The starting design was a 67-residue minibinder that laid two helices against a bacterial YubB ferredoxin-like domain-containing protein.

Target sequence: MKYCFVEFQVDDSKIFNALCKVFNEIKKDKDNNSWRNEEDWLIFFDRKALSHFWWPSEEEETEHFRRWFATPVEQRWTDPSLETPWDFYSMFDAFQNGEYQLIACRMVSTNRARLEFEPFSYPYGGTGAIQALVESFDFVIIAEDDGIEYTKFNL

Starting binder sequence: RVVADKFPEYRRNKYQLQRMLKEAITAADNGIEPVKNIEIAIEIAEKLISLEESLIIMLKEELKKRQ

Here is the predicted structure of the unmutated complex.
Amino acid sequence: MKYCFVEFQVDDSKIFNALCKVFNEIKKDKDNNSWRNEEDWLIFFDRKALSHFWWPSEEEETEHFRRWFATPVEQRWTDPSLETPWDFYSMFDAFQNGEYQLIACRMVSTNRARLEFEPFSYPYGGTGAIQALVESFDFVIIAEDDGIEYTKFNL
Amino acid sequence: RVVADKFPEYRRNKYQLQRMLKEAITAADNGIEPVKNIEIAIEIAEKLISLEESLIIMLKEELKKRQ
């Protein structure tokens, strides 16, 4: 059976094993529909990994949405000043609500790996959380296949 | 995949607002400035409505381009 995937380069097997550990814990909670407290995810991420996420203060969140809604609608989707990294906790909300099954985190060659998933239906919510998780461990995404489209990323 | 490319931004902002709403409701339920936090929750709910309206506008523009 061919699964959908996000494919990435692996240059450190220790870091890959750390990614797989948290992936399998997310898969466990998702498969059981029984989610641990959001703070419990912090232990899987070192300081460098956590720095990939957006950690807004209350004021920063308020200002972000003020700017979003103050921006003319035709510019909101293309204005790079409105882009933020994923909020750490929001990434886990996206995993919880995504219309897909998480399948596996595995090597496919000596230096490439995949996070495999399978949509229950379409639309399924996209791969944004999966990509954010992979990138938080400093891996470079090179391709994805969501069952509708194969996308090769430029390096 | 123009529509799909813009959908992640919509989903990210939606999750952020929903998280802010959860925090305000939780604070009010715990007796922390409950009137103020209910008012904040109402404001966040209004922002969620605005976000859905922005999505509708974007989708109508994409439909128009394809007709």
């Amino acid at each position: 059976m061919k699964y959908c995937f996000v494919e990435f380069q692996v240059d450190d097997s220790k870091i890959f094993n750390a990614l797989c550990k948290v992936f399998n814990e997310i898969k466990k909670d998702k498969d059981n529909n029984s989610w641990r407290n959001e703070e419990d995810w912090l232990i899987f991420f070192d300081r460098k990994a956590l720095s990939h996420f957006w950690w807004p203060s209350e004021e920063e969140e308020t200002e972000h949405f003020r700017r979003w809604f103050a921006t003319p609608v035709e510019q909101r989707w293309t204005d790079p000043s409105l882009e933020t990294p994923w909020d750490f906790y929001s990434m886990f909300d996206a995993f919880q609500n995504g219309e897909y099954q998480l399948i596996a985190c595995r090597m496919v060659s000596t230096n490439r790996a995949r996070l495999e998933f399978e949509p229950f239906s379409y639309p399924y919510g996209g791969t944004g959380a999966i990509q954010a998780l992979v990138e938080s461990f400093d891996f470079v995404i090179i391709a994805e296949d969501d069952g509708i489209e194969y996308t090769k990323f430029n390096l | 995949r123009v529509v799909a490319d813009k959908f992640p931004e919509y989903r990210r902002n939606k999750y952020q607002l929903q998280r802010m709403l959860k925090e305000a409701i939780t604070a009010a339920d715990n007796g922390i400035e409950p009137v103020k936090n209910i008012e904040i929750a109402i404001e966040i709910a209004e922002k969620l409505i605005s976000l859905e309206e922005s999505l509708i506008i974007m989708l109508k523009e994409e439909l128009k381009k394809r007709q």

The binder's first helix supplied most of the interface. Its Asn13, Gln16, Leu17 and Met20 gathered around target Phe65, while its Arg12 and Tyr15 rested on target Trp86. The second helix ran past target Trp68, Phe69 and Val73, and both helices met target Trp77.

All structures and outcomes here were computed, not measured in an experiment. Each candidate was built on, and compared with, the current lead, meaning the best design up to that point.

## Candidate 1: M20L

Judged against the starting design, the M20L variant's predicted hold was looser. Binder Met20 had lain against target Glu61 and Phe65, where a flexible, unbranched chain may fit better than leucine. The variant could not be placed reliably on the target, so that explanation remained tentative.

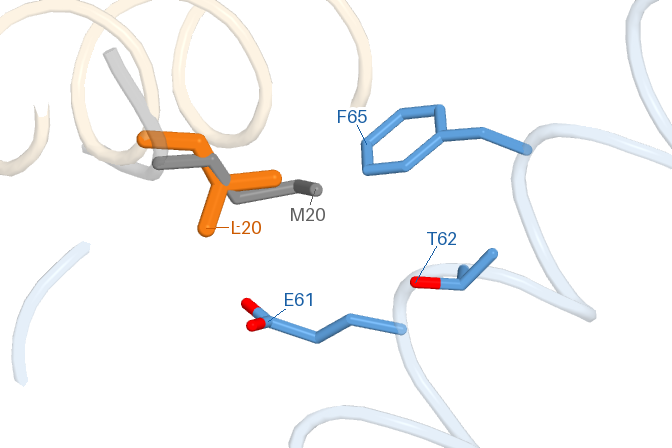
M20L near target Glu61, Thr62 and Phe65, with the old side chain in gray, the new one in orange and target residues in blue. The close-ups each come from a single predicted structure, whose polar contacts are dashed; a bond that most other predictions lack is treated as absent in the text.

## Candidate 2: R11Q

The R11Q variant was predicted to bind better. Glutamine kept arginine's hydrogen bond to the backbone of target Gly125, added one to the backbone of Gly128, and settled against target Trp86 and Gly126. A shorter, neutral amide may suit the exposed backbone of this glycine-rich loop. R11Q was carried forward.

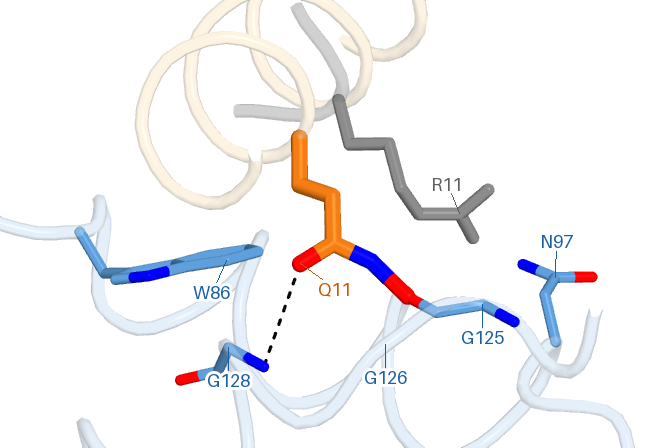
R11Q beside target Trp86, Gly125, Gly126 and Gly128.

## Candidate 3: P8N

For P8N, the predicted outcome was a large gain of affinity. Binder Pro8 had made no lasting contact, and asparagine only grazed target Trp86 and Gly128, although binder Arg1 gained a salt bridge to target Glu144. Proline lacks the backbone hydrogen that helices use for bonding, so its removal may have helped the first helix sit properly. P8N joined R11Q in the current lead.

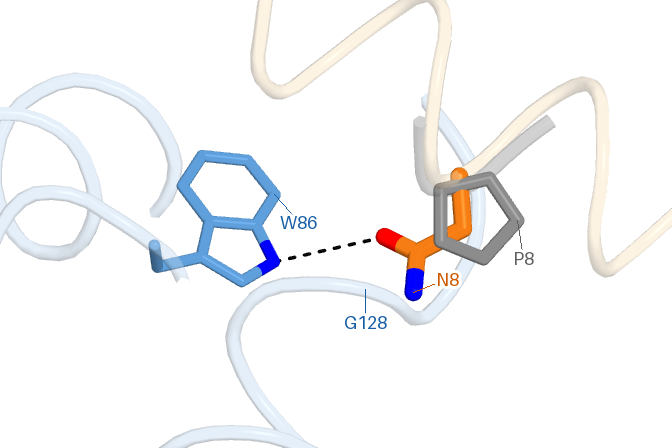
P8N beside target Trp86 and Gly128.

## Candidate 4: E9Q

E9Q left predicted binding about as it was. Binder Glu9 had touched target Trp77 while sitting near the similarly charged target Glu83. Glutamine removed that pairing and also reached target Trp68, but the repulsion had apparently cost little. The substitution was not kept.

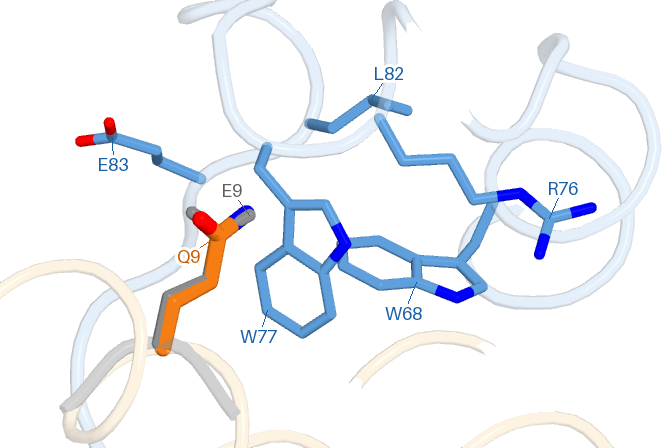
E9Q among target Trp68, Trp77 and Glu83.

## Candidate 5: I57A

Against the current lead, the I57A variant's modelled hold was neither firmer nor looser. Binder Ile57 had leaned on target Val73, which the smaller alanine scarcely reached. This hydrophobic contact seemed to contribute little, and the lead stayed unchanged.

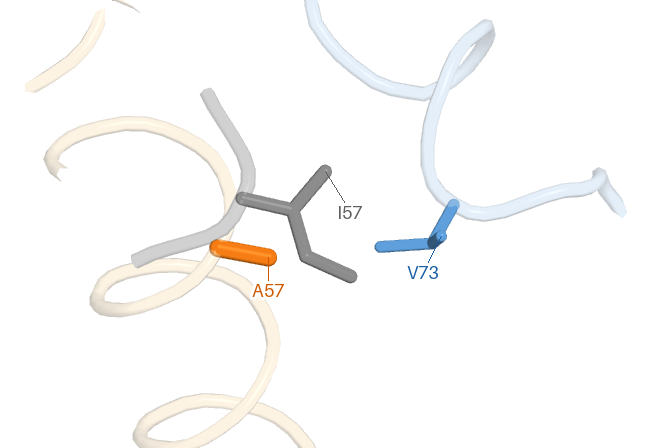
I57A opposite target Val73.

## Candidate 6: K6L

The K6L variant was expected to bind about equally well. Leucine stayed against target Trp77 and added a hydrogen bond to it through the backbone. Elsewhere, binder Met58 picked up target Val73 and Glu74, while binder Tyr10 lost target Trp77. These shifts may have cancelled out, and lysine was retained.

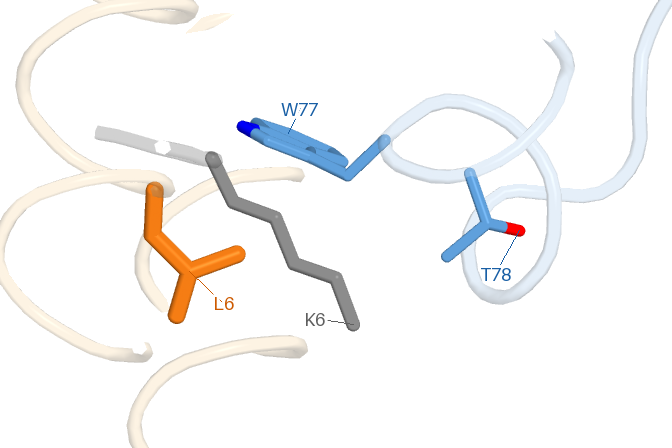
K6L beside target Trp77 and Thr78.

## Candidate 7: R1L

The prediction for R1L was essentially no change in affinity. Leucine still touched target Thr151 but gave up arginine's salt bridge to target Glu144 and its contact with Phe153. That suggested the bridge was not the main reason for P8N's effect. The lead kept its arginine.

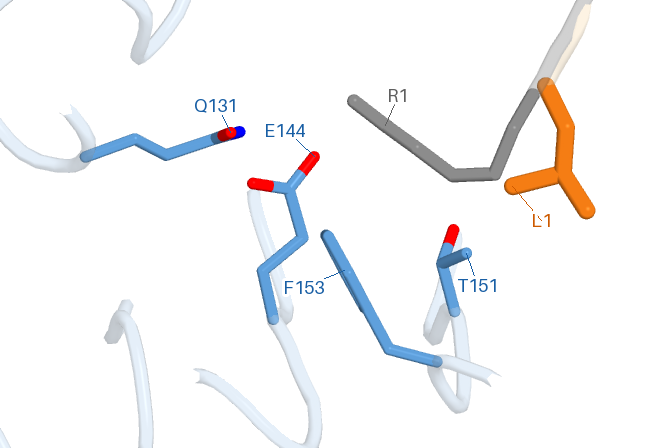
R1L near target Glu144, Thr151 and Phe153.

## Candidate 8: Q16F+M58Y

Q16F+M58Y greatly weakened predicted binding. Binder Gln16 had hydrogen-bonded to target Glu61 and Asp87, whereas phenylalanine could only lie against them. At binder position 58, tyrosine met target Trp77 as methionine had. The lost polar bonds were a plausible cause, but this pair alone could not apportion the damage. Neither substitution was kept.

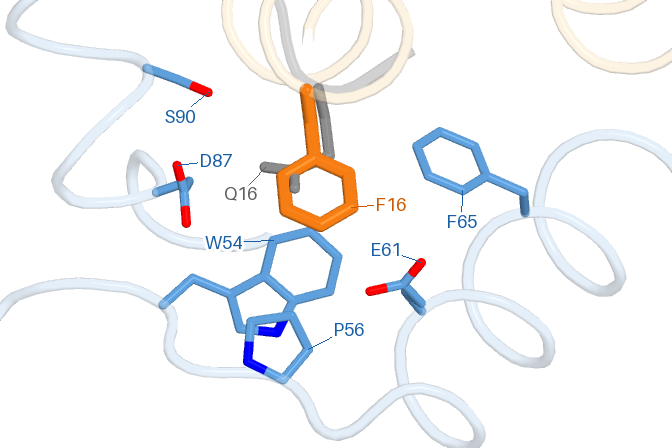
Q16F, from the paired substitution, among target Trp54, Glu61, Phe65 and Asp87.

## Candidate 9: Q16F

With Q16F alone, the computed hold was looser than the current lead's. The ring kept glutamine's neighbours and reached target Pro56, yet that apparently did not repay the lost hydrogen bonds to target Glu61 and Asp87. Binder Met20 also slipped off target Glu61. The drop was smaller than for the pair, suggesting that M58Y had added to the harm there.

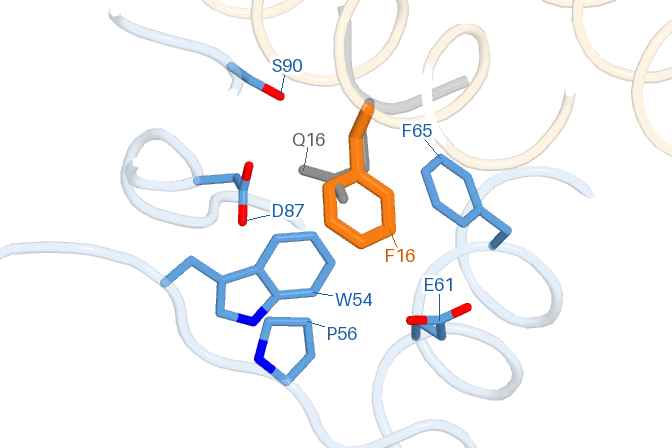
Q16F among target Trp54, Pro56, Glu61, Phe65 and Asp87.

## Candidate 10: Q16N

The Q16N variant was predicted to bind worse. Asparagine offers the same amide on a chain one carbon shorter. It still hydrogen-bonded to target Glu61 and touched Phe65, but lost target Asp87 and Trp54. The site seemed to need reach as well as polarity, and binder Gln16 stayed.

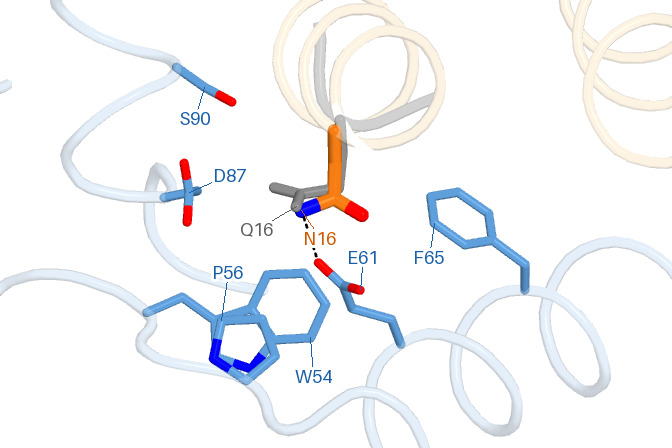
Q16N among target Trp54, Glu61, Phe65 and Asp87.

## Candidate 11: Q11I

For Q11I, computed affinity showed no real change. Isoleucine rested on target Trp86 and Gly125 without glutamine's hydrogen bond to the loop backbone. The earlier benefit of R11Q may therefore have come more from shedding arginine's length or charge than from hydrogen bonding. Glutamine remained in the lead.

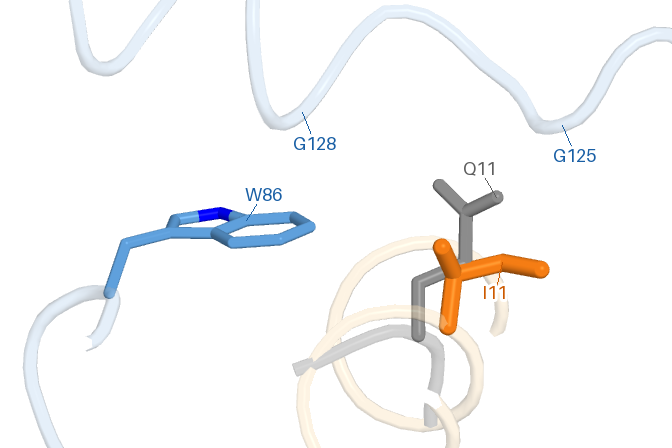
Q11I beside target Trp86, Gly125 and Gly128.

## Candidate 12: R1M

R1M left modelled binding much the same. Methionine merely brushed target Glu149, abandoning arginine's contacts with target Glu144, Thr151 and Phe153. As with leucine, the implication was that the binder's first residue bore little load. R1M was set aside.

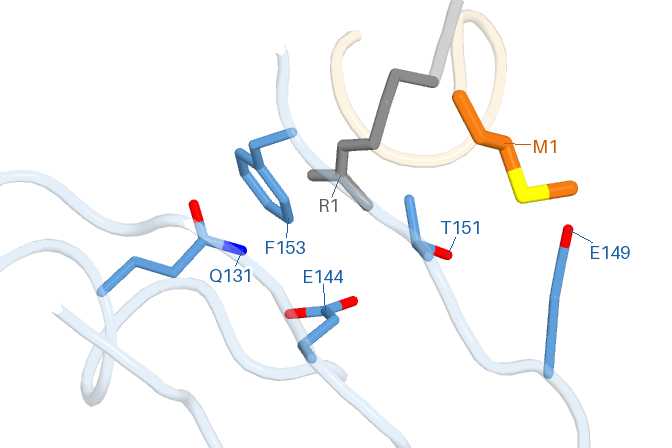
R1M near target Glu144, Glu149, Thr151 and Phe153.

## Candidate 13: Y15V

The Y15V variant's predicted hold roughly matched the current lead's. Valine preserved tyrosine's contacts with target Trp86, Ser90 and Ala94 but not Asp93. Meanwhile, binder Phe7 and Asn8 gained contacts along the target loop from Gly126 to Gly128. Either the ring was dispensable or those gains compensated, and the lead did not change.

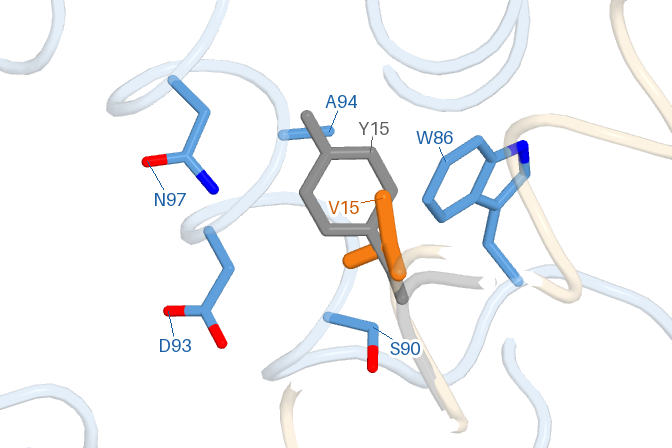
Y15V against target Trp86, Ser90, Asp93 and Ala94.

## Candidate 14: M58Q

The M58Q variant was expected to bind less well. Glutamine still met target Trp77, and binder Leu55 also closed on that ring, so the contacts alone did not explain the loss. A polar amide may simply be a poorer partner for tryptophan than the greasy methionine, which was retained.

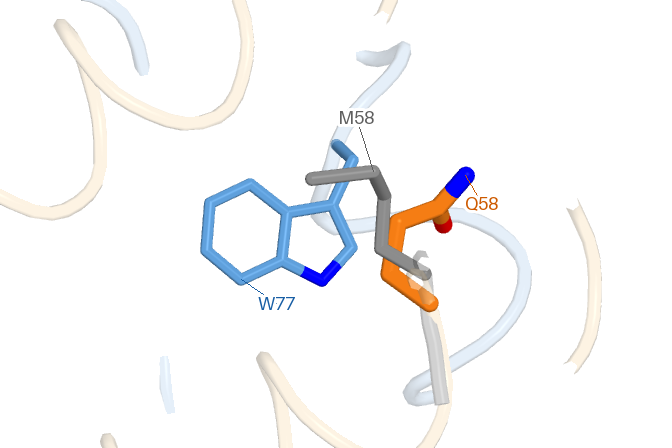
M58Q against target Trp77.

## Candidate 15: L17K+K47L

For L17K+K47L, the predicted outcome was a large loss of affinity. Binder Leu17 had sat against target Phe65, but lysine only skimmed it, and binder Asn13 lost both that ring and its hydrogen bond to target His64. Leucine at binder position 47 spread from target Phe69 onto Phe65 and Trp68. Placing a charge by this aromatic patch was the likelier problem, though neither substitution was tested alone. Both were dropped.

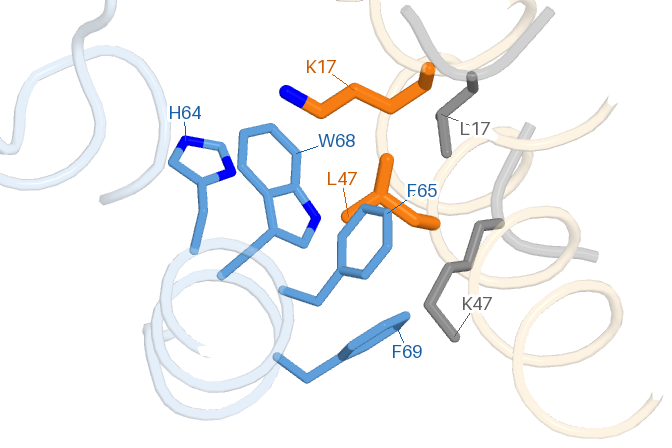
L17K+K47L beside target His64, Phe65, Trp68 and Phe69.

## Candidate 16: M20K

M20K sharply weakened computed binding. Lysine formed a salt bridge with target Glu61 but lost methionine's contact with target Phe65, and binder Gln16 lost its hydrogen bond to target Asp87. An attractive charge pair apparently could not replace the hydrophobic fit and the bonding next to it. Methionine stayed.

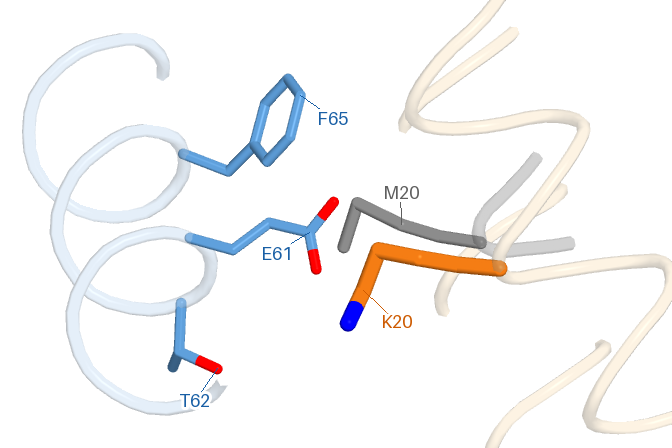
M20K near target Glu61, Thr62 and Phe65.

## Candidate 17: N8Q

Compared with the current lead, the N8Q variant's expected hold was no firmer and no looser. Glutamine made fuller contact with target Gly128, while binder contacts around target Trp68 reshuffled. The tie fitted the idea that removing proline mattered more than which amide replaced it. Asparagine was kept.

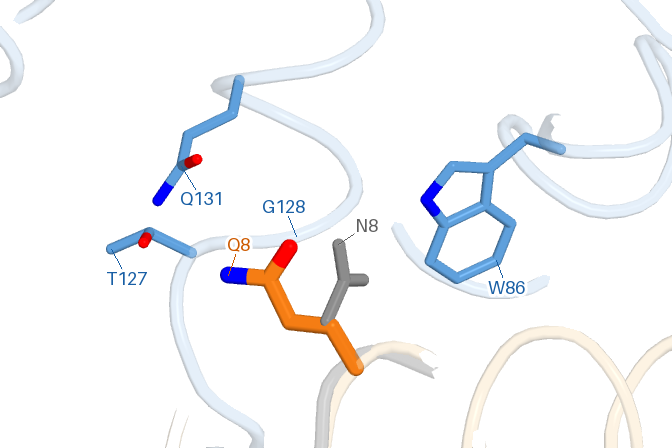
N8Q near target Trp86, Thr127, Gly128 and Gln131.

## Candidate 18: L17F

The L17F variant was predicted to bind far worse. Leucine had nestled against target Phe65, and a larger, rigid ring may have crowded that spot despite being hydrophobic. No dependable arrangement of the complex emerged to confirm this. The lead retained leucine.

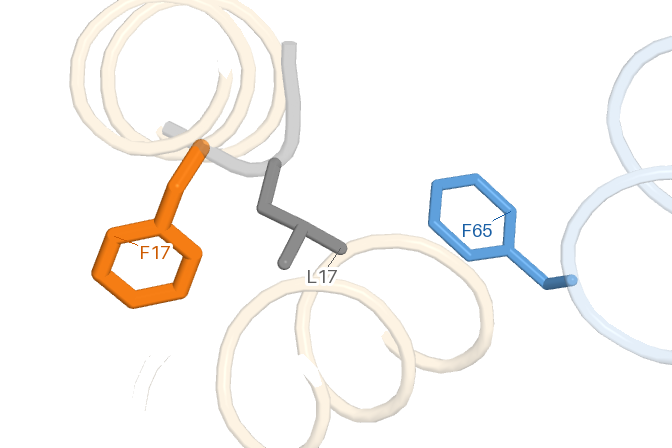
L17F beside target Phe65.

## Candidate 19: K47Q+L55F

The prediction for K47Q+L55F was a gain of affinity. Glutamine at binder position 47 rested on target Phe69 as lysine had. Binder Leu55 had hardly reached target Trp77, whereas phenylalanine lay against it, and binder Phe7 gained contact with target Gly126. The new aromatic pairing was a plausible explanation, but neither substitution was isolated. Both were carried forward.

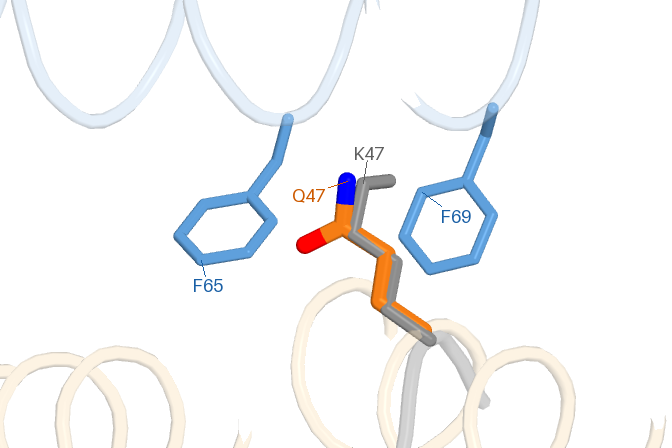
K47Q beside target Phe65 and Phe69.

## What the predictions favored

The best design overall carried P8N+R11Q+K47Q+L55F. It had a confidently modelled interface and was predicted to bind far better than the start.

Final binder sequence: RVVADKFNEYQRNKYQLQRMLKEAITAADNGIEPVKNIEIAIEIAEQLISLEESFIIMLKEELKKRQ

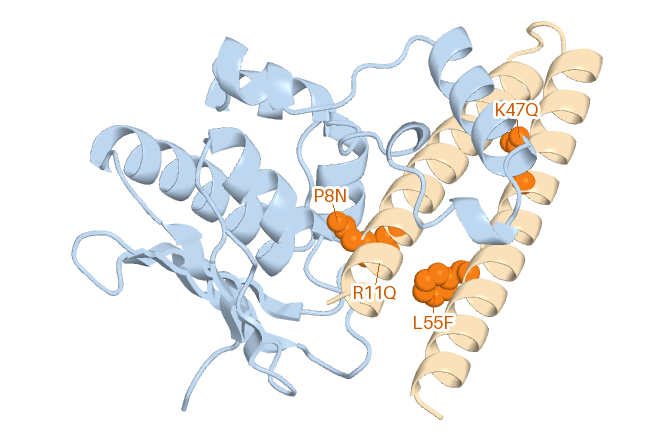
The whole final complex, with the target in pale blue, the binder in pale orange and side chains that differ from the start as orange spheres.

Among the positions tested, binder Gln16, Leu17 and Met20 appeared to carry the interface around target Phe65. The predictions favored an amide at position 16 long enough to span target Glu61 and Asp87, a moderately sized hydrophobic residue at 17, and flexible methionine at 20. Around target Trp77, they favored methionine at binder position 58, and phenylalanine at 55 in combination with glutamine at 47.

Near the target's glycine-rich loop, they preferred asparagine or glutamine to proline at binder position 8, and a neutral residue smaller than arginine at 11. Binder positions 1, 6, 9, 15 and 57 tolerated the substitutions tried. The predictions argued against a shorter or aromatic side chain at 16, a bulky ring or probably a charge at 17, leucine or lysine at 20, and a polar amide at 58.